Researcher: The target is an HTH cro/C1-type domain-containing protein, or possibly one domain of it, and the binder is a nanobody.

Target: MRRYDYSKLRGKIKEKLGTEGIFANKIGRTQNFVSKVFNNGTYFGQEDIARSAEILGIPVNEIGIYFFTSEVHKKETLK

Starting nanobody: DVQLVESGGGLVQPGGSLRLSCAASESISGVYFLAWYRQGPGEQRELVAVISNDGSTFYADSVKGRFTISRDNAKNMVYLLMSNLRPEDTAVYYCNRVNAPPWGQGTQVTVSS

The predicted pose of the binder on its target:
């Protein structure tokens, strides 16, 4: 799978929760799982995304910018 | 879990249109996120479009303005309407829940002059 850019999500986590460890705990995951996701070693599932949005106060219509933004330098997605 | 079967692929000329269909084996009304992905020759699989359970959508930049994802929960169907197709849209297209292996067989779309 192509890689995602989580920089906006990580900023929201710091703003609302302070640490990624607290975030991992609140979504029922380990810090290692979350670290792997942020390094594109695995992916959030549907329930991970839904719980994250609820915990962080992300409206459903903004989920794409936090969870599905592709890394830059793709031919069609550069901008 | 819900099994999803893709169909509607084919050979189409550049600038053409095609609608892909995805039939679910069970109700999709409780599924938070449904998506279309694609994998071109020698490429990694990439997200194309997502539709949430409230109807909100997200598109990869490469297809934004040309593709439309929709879902019909009553019919257990997900659709991808593709317009203004380009050769680089040539791929096997997959319908699935977001980030949920395993993948189906997909449906081949070939855009060729």
């Amino acid at each position: 799978m192509r890689r995602y850019d989580y920089s906006k999500l990580r900023g929201k986590i710091k703003e609302k929760l302070g640490t990624e460890g607290i975030f991992a705990n609140k979504i029922g995951r380990t810090q290692n799982f979350v670290s792997k996701v942020f390094n594109n070693g695995t992916y959030f599932g549907q329930e991970d995304i839904a719980r994250s949005a609820e915990i962080l106060g992300i409206p459903v219509n903004e989920i794409g910018i936090y969870f599905f933004t592709s890394e830059v330098h793709k031919k069609e997605t550069l901008k | 879990d819900v099994q999803l079967v893709e169909s509607g692929g084919g050979l189409v000329q550049p600038g053409g249109s095609l609608r892909l269909s995805c039939a679910a084996s069970e109700s999709i009304s409780g599924v938070y996120f449904l998506a279309w992905y694609r994998q071109g020759p020698g490429e990694q699989r990439e997200l194309v479009a997502v539709i949430s359970n409230d109807g909100s959508t997200f598109y990869a930049d490469s297809v934004k303005g040309r593709f439309t994802i929709s879902r019909d929960n009553a019919k257990n169907m997900v659709y991808l309407l593709m317009s203004n197709l380009r050769p680089e849209d040539t791929a096997v297209y997959y319908c699935n829940r977001v980030n949920a292996p395993p993948w189906g067989q997909g449906t081949q779309v070939t855009v060729s002059s």

Where is the site?

Modeller: It spans target helix residues between Q46 and I65, plus loop residues including M1, R2, Y4, Y43, F44 and F68. Numbering is sequential along each chain, not an antibody scheme. All structures and binding effects here are computed predictions, not laboratory measurements.

Researcher: Each round changes the nanobody, starting from the best design so far. What do V98P and N99D do in CDR3?

Modeller: They are predicted to be very damaging. V98 lies against target F68, while N99 touches target Y43 and hydrogen-bonds to the F44 backbone. The variant has no reliable pose. Proline removes a backbone NH and aspartate cannot donate a side-chain hydrogen bond, so either may matter.

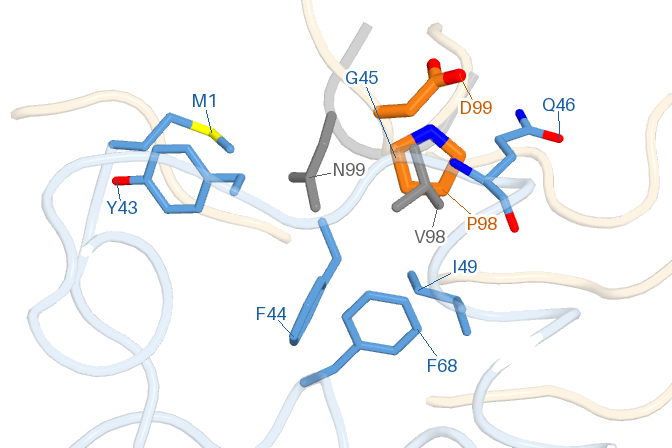
N99D and V98P overlaid on the earlier pose near target Y43, F44 and F68, with old side chains gray, new ones orange and target residues blue. Dashes in these pictures mark polar contacts in a single prediction; a bond that most other predictions lack is treated as absent in the text.

Researcher: What about F33I in CDR1, with V50A and F58M in CDR2?

Modeller: That variant is predicted to bind far more weakly, and its placement is uncertain. F33 covers target Q46, I49 and I63, V50 meets target F68, and F58 rests on target G64 and F68. Shrinking all three may leave this largely nonpolar surface underfilled.

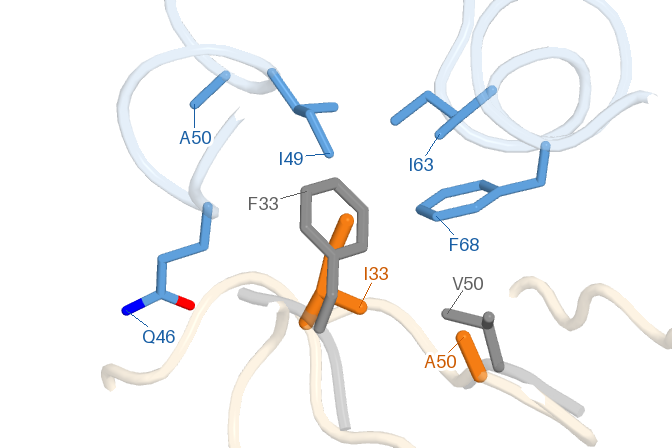
F33I and V50A beside target Q46, I49, I63 and F68.

Researcher: And F33Q, F58D and R97S?

Modeller: Together they are predicted to impair binding severely, leaving no trustworthy pose. R97 in CDR3 only grazes target Q46, so the likelier cost is putting polar groups where two rings cover target I49, I63 and F68.

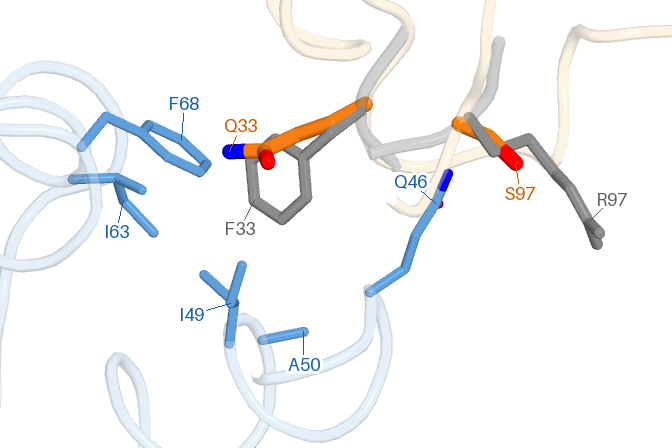
F33Q and R97S overlaid on the earlier pose near target Q46, I49 and I63.

Researcher: How do S56R and N99V fare?

Modeller: The pair is predicted to be highly damaging, with no dependable complex. S56 in CDR2 sits against target N61, where arginine may be too bulky. Valine cannot make the side-chain hydrogen bond that N99 offers target F44.

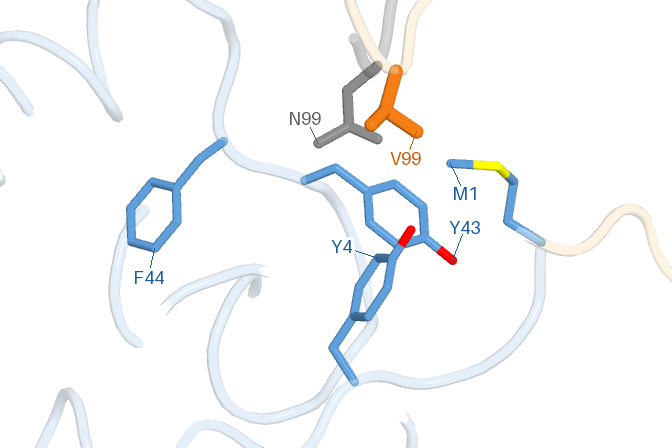
N99V overlaid on the earlier pose near target Y43 and F44.

Researcher: What happens with F33M, F58M and V98F?

Modeller: Much weaker binding is predicted. Two rings become flexible chains, and a new ring replaces the valine touching target F68. All stay hydrophobic, which suggests that shape matters too, though no credible pose shows how.

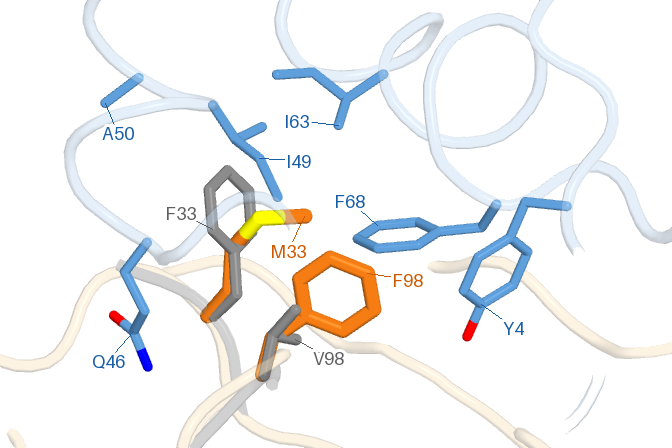
F33M and V98F overlaid on the earlier pose near target I49, I63 and F68.

Researcher: And Y32N, F33Y and F58Y?

Modeller: These are predicted to impair binding greatly, and the nanobody has no clear placement. Asparagine gives up the Y32 ring that lies on target Q46 and A50. The new tyrosines may push hydroxyls into nonpolar contacts.

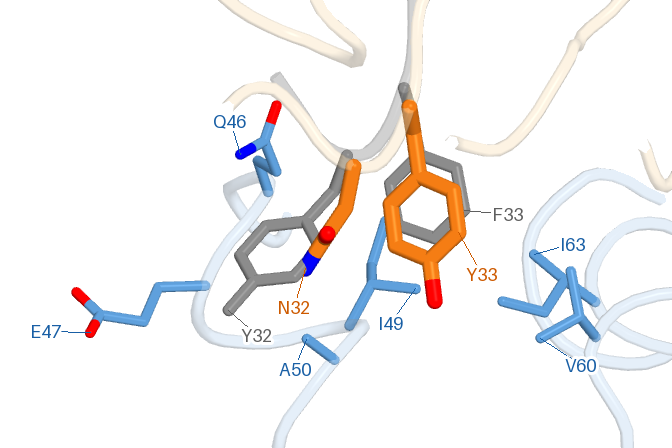
F33Y and Y32N beside target Q46, I49, A50 and I63.

Researcher: What follows from S52G, F58L and R97W?

Modeller: This design is predicted to bind much more weakly. S52 in CDR2 and R97 only brush target V60 and Q46, respectively, whereas F58 covers target G64 and F68. Leucine may fit poorly or tryptophan may crowd the site, but the pose is too uncertain to tell.

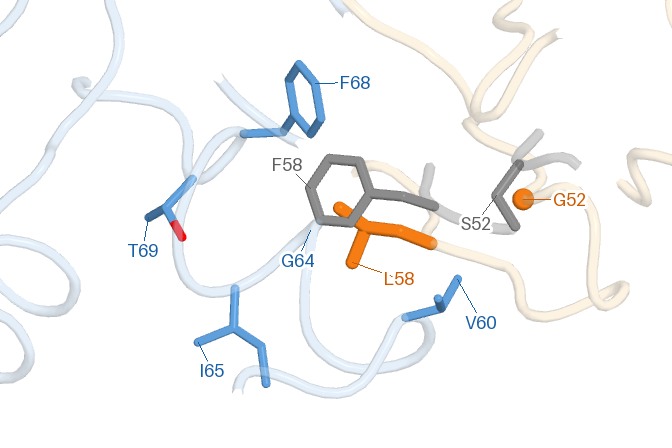
F58L and S52G beside target V60, G64 and F68.

Researcher: How about V31A, V50K and S52A?

Modeller: They are predicted to be strongly damaging, with no reliable pose. V31 in CDR1 and S52 hardly reach the target. Suspicion therefore falls on lysine, which puts a charge where V50 meets target F68, although it is not tested alone.

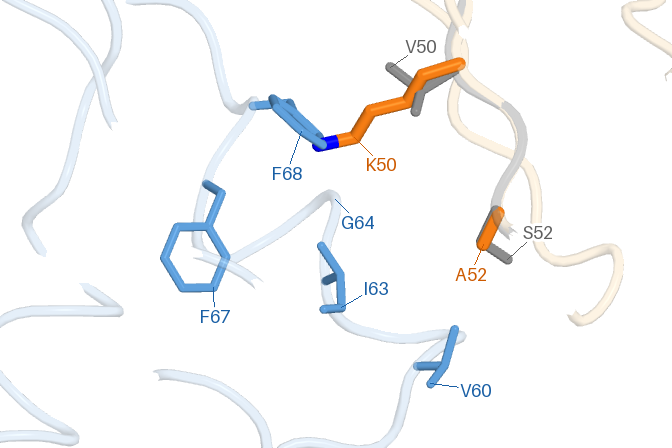
V50K and S52A overlaid on the earlier pose near target V60 and F68.

Researcher: And F33A, V50Y and V98Q?

Modeller: The set is predicted to impair binding heavily, and no convincing complex emerges. Alanine probably leaves a gap over target I49 and I63, while the two valines touching target F68 become larger and more polar.

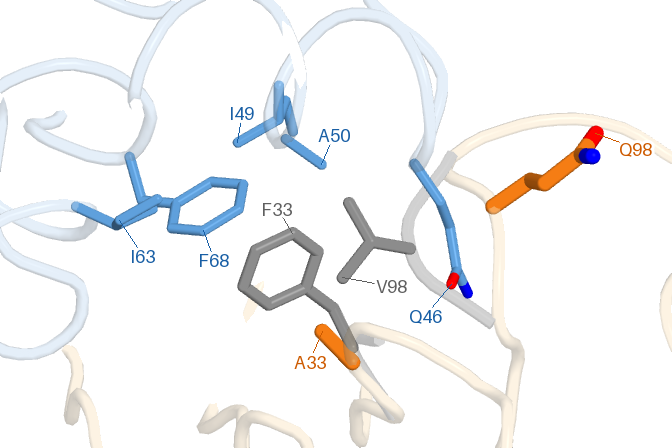
F33A and V98Q overlaid on the earlier pose near target I49, I63 and F68.

Researcher: What do F33Y and S56D do?

Modeller: Binding is predicted to be far weaker, again without a dependable pose. A hydroxyl near target I49 and I63 may be costly to bury, as may a charge beside target N61. Both F33Y variants fare badly, but neither isolates it.

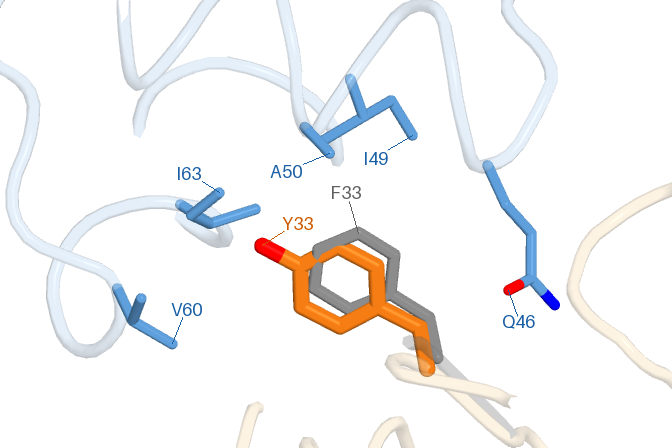
F33Y overlaid on the earlier pose near target Q46, I49 and I63.

Researcher: What about F33L, S52G and F58M?

Modeller: This combination is predicted to be advantageous and becomes the best design so far. L33 keeps the backbone hydrogen bond to target Q46 and the I49 contact, but trades packing on Q46 and I63 for F68. G52 still only skims target V60, and M58 covers G64 and F68 as phenylalanine does.

The pose shifts: nanobody Y32 gains target I49 and V60, while framework R45 loses its backbone hydrogen bond with target R2. Smaller side chains may let the nanobody settle differently. S52G and F58M also appear in weaker variants, so context seems important.

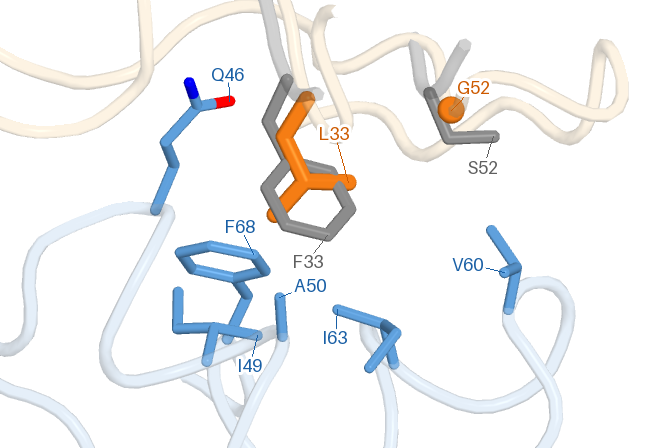
F33L and S52G beside target Q46, I49, V60 and F68.

Researcher: On that design, how do G52Y, D54S and V98I fare?

Modeller: They are predicted to be very damaging, with no trustworthy placement. Tyrosine adds bulk near target V60, and serine shortens the CDR2 residue resting on it. Isoleucine enlarges V98, which here touches target F68 and shares a backbone hydrogen bond with target Q46. Their effects cannot be separated.

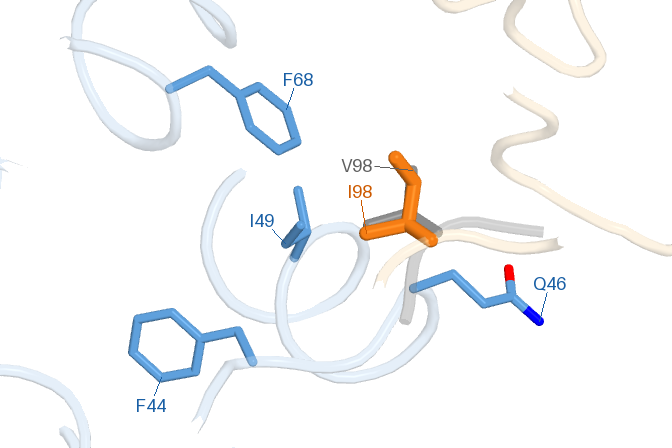
V98I beside target Q46, I49 and F68.

Researcher: And S29A, M58F and V98I?

Modeller: That variant is predicted to bind more tightly, and all three substitutions carry forward. I98 keeps valine's contacts, adds another backbone hydrogen bond to target Q46 and reaches target I49, perhaps because its extra carbon fills space. The restored F58 covers the same target residues as methionine, and position 29 in CDR1 has no steady contact either way.

Nanobody Y32 loses its hydrogen bond to target Q46, and N99 leaves target Y43. The gain cannot be assigned to one substitution, but the previous round's loss now points towards G52Y or D54S.

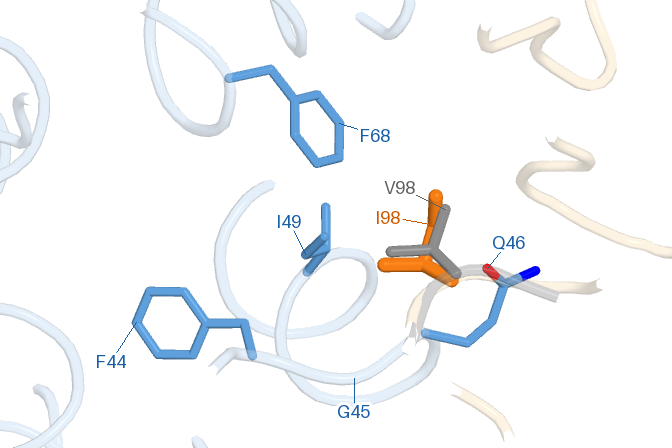
V98I beside target F44, Q46, I49 and F68.

Researcher: What comes of V31I and L33F?

Modeller: They are predicted to impair binding sharply, leaving the pose uncertain. V31 scarcely touches target Q46, while L33 bonds to it through the backbone and rests on target I49. Phenylalanine fits the starting design but may crowd this altered interface, or I31 may be responsible.

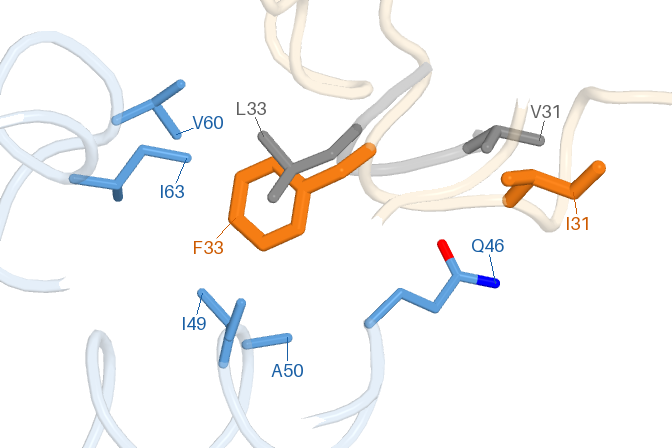
L33F and V31I beside target Q46, I49 and I63.

Researcher: And Y32L with G52Y?

Modeller: Far weaker binding is predicted. L32 keeps target A50 and V60 and gains packing and a backbone hydrogen bond at Q46, but loses I49 and I63. Y52 lies on target V60 and I63 and hydrogen-bonds to the G64 backbone. Nanobody R45 gains target M1, while I98 loses a hydrogen bond to target Q46. The contacts do not readily explain so large a loss, though Y52 may compensate poorly for the missing Y32 ring.

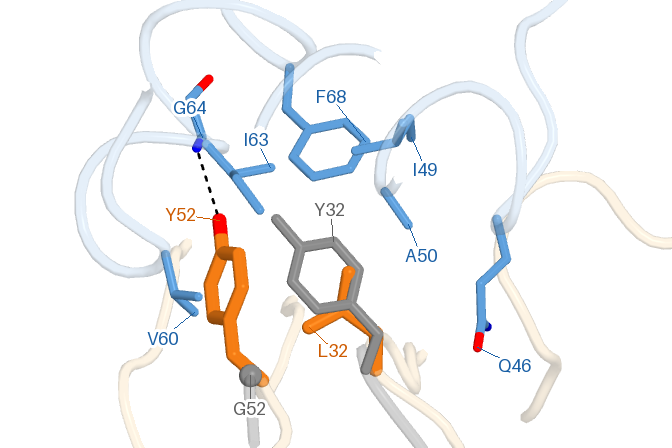
Y32L and G52Y beside target Q46, I49, V60, I63 and G64.

Researcher: What do R97Y and N99H do?

Modeller: They are predicted to improve binding, and both are kept. Y97 replaces arginine's packing on target Q46 with a backbone hydrogen bond. H99 gives up asparagine's bond to target F44, but lies against target M1, Y4 and Y43 and hydrogen-bonds to Y4. A polar ring plausibly suits these tyrosines, though the credit may be shared.

Nanobody I98 loses its hydrogen bonds to target Q46, while Y32 regains packing and a backbone bond there, and L33 picks up target I63.

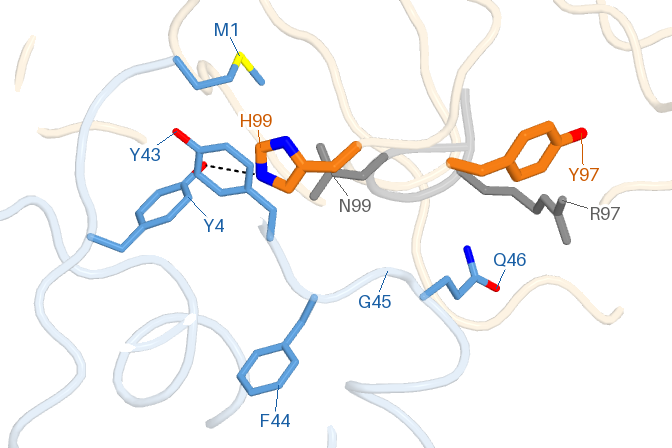
N99H and R97Y beside target M1, Y4, Y43 and Q46.

Researcher: How about Y32I, F58I and Y97W?

Modeller: These are predicted to be severely damaging, with no reliable pose. Y32 spans target Q46, I49, A50, V60 and I63, and F58 covers G64 and F68, surfaces that isoleucine may match poorly. Tryptophan could also disturb the backbone bond from Y97 to target Q46.

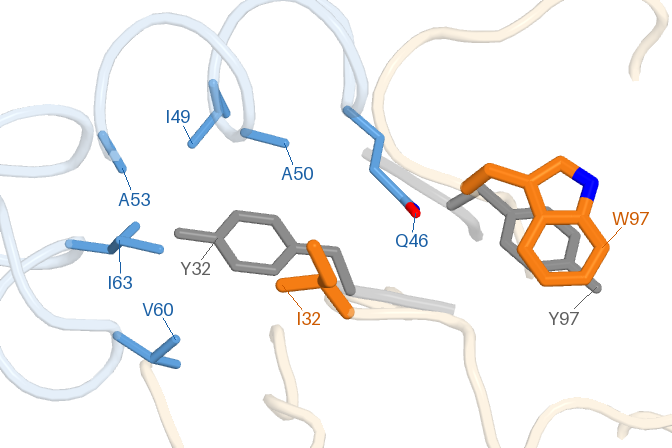
Y32I and Y97W beside target Q46, I49, A50, V60 and I63.

Researcher: Which design is best overall?

Modeller: The one carrying S29A, F33L, S52G, R97Y, V98I and N99H. It is predicted to bind far more tightly than the start, with a confidently modelled interface.

Final nanobody: DVQLVESGGGLVQPGGSLRLSCAASESIAGVYLLAWYRQGPGEQRELVAVIGNDGSTFYADSVKGRFTISRDNAKNMVYLLMSNLRPEDTAVYYCNYIHAPPWGQGTQVTVSS

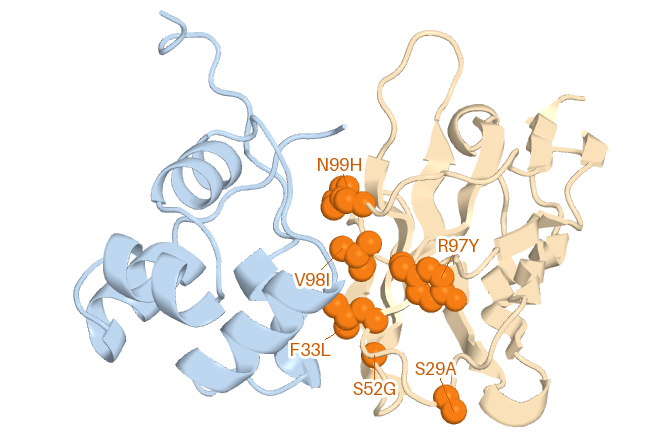
The final complex, with the target pale blue, the nanobody pale orange and side chains that differ from the start as orange spheres.

Researcher: What does this target want from a binder?

Modeller: The predictions favor closely fitted nonpolar cover for target I49, V60, I63 and F68. The nanobody supplies it with a broad ring at Y32, aliphatic side chains at L33, L47, V50 and I98, and phenylalanine or methionine at 58. Target Q46 takes hydrogen bonds from the backbones of nanobody 32, 33 and 97, and the target's Y4 and Y43 suit a polar ring such as H99.

The framework contributes too: nanobody Y37, Q44, R45 and W103 surround target M1, and nanobody E46 forms a salt bridge with target R2.

The predictions disfavor variants that lose the Y32 ring, put polar groups at 33, 50 or 58, or place tyrosine at 52 or tryptophan at 97. Every round combines substitutions, so these preferences remain inferences.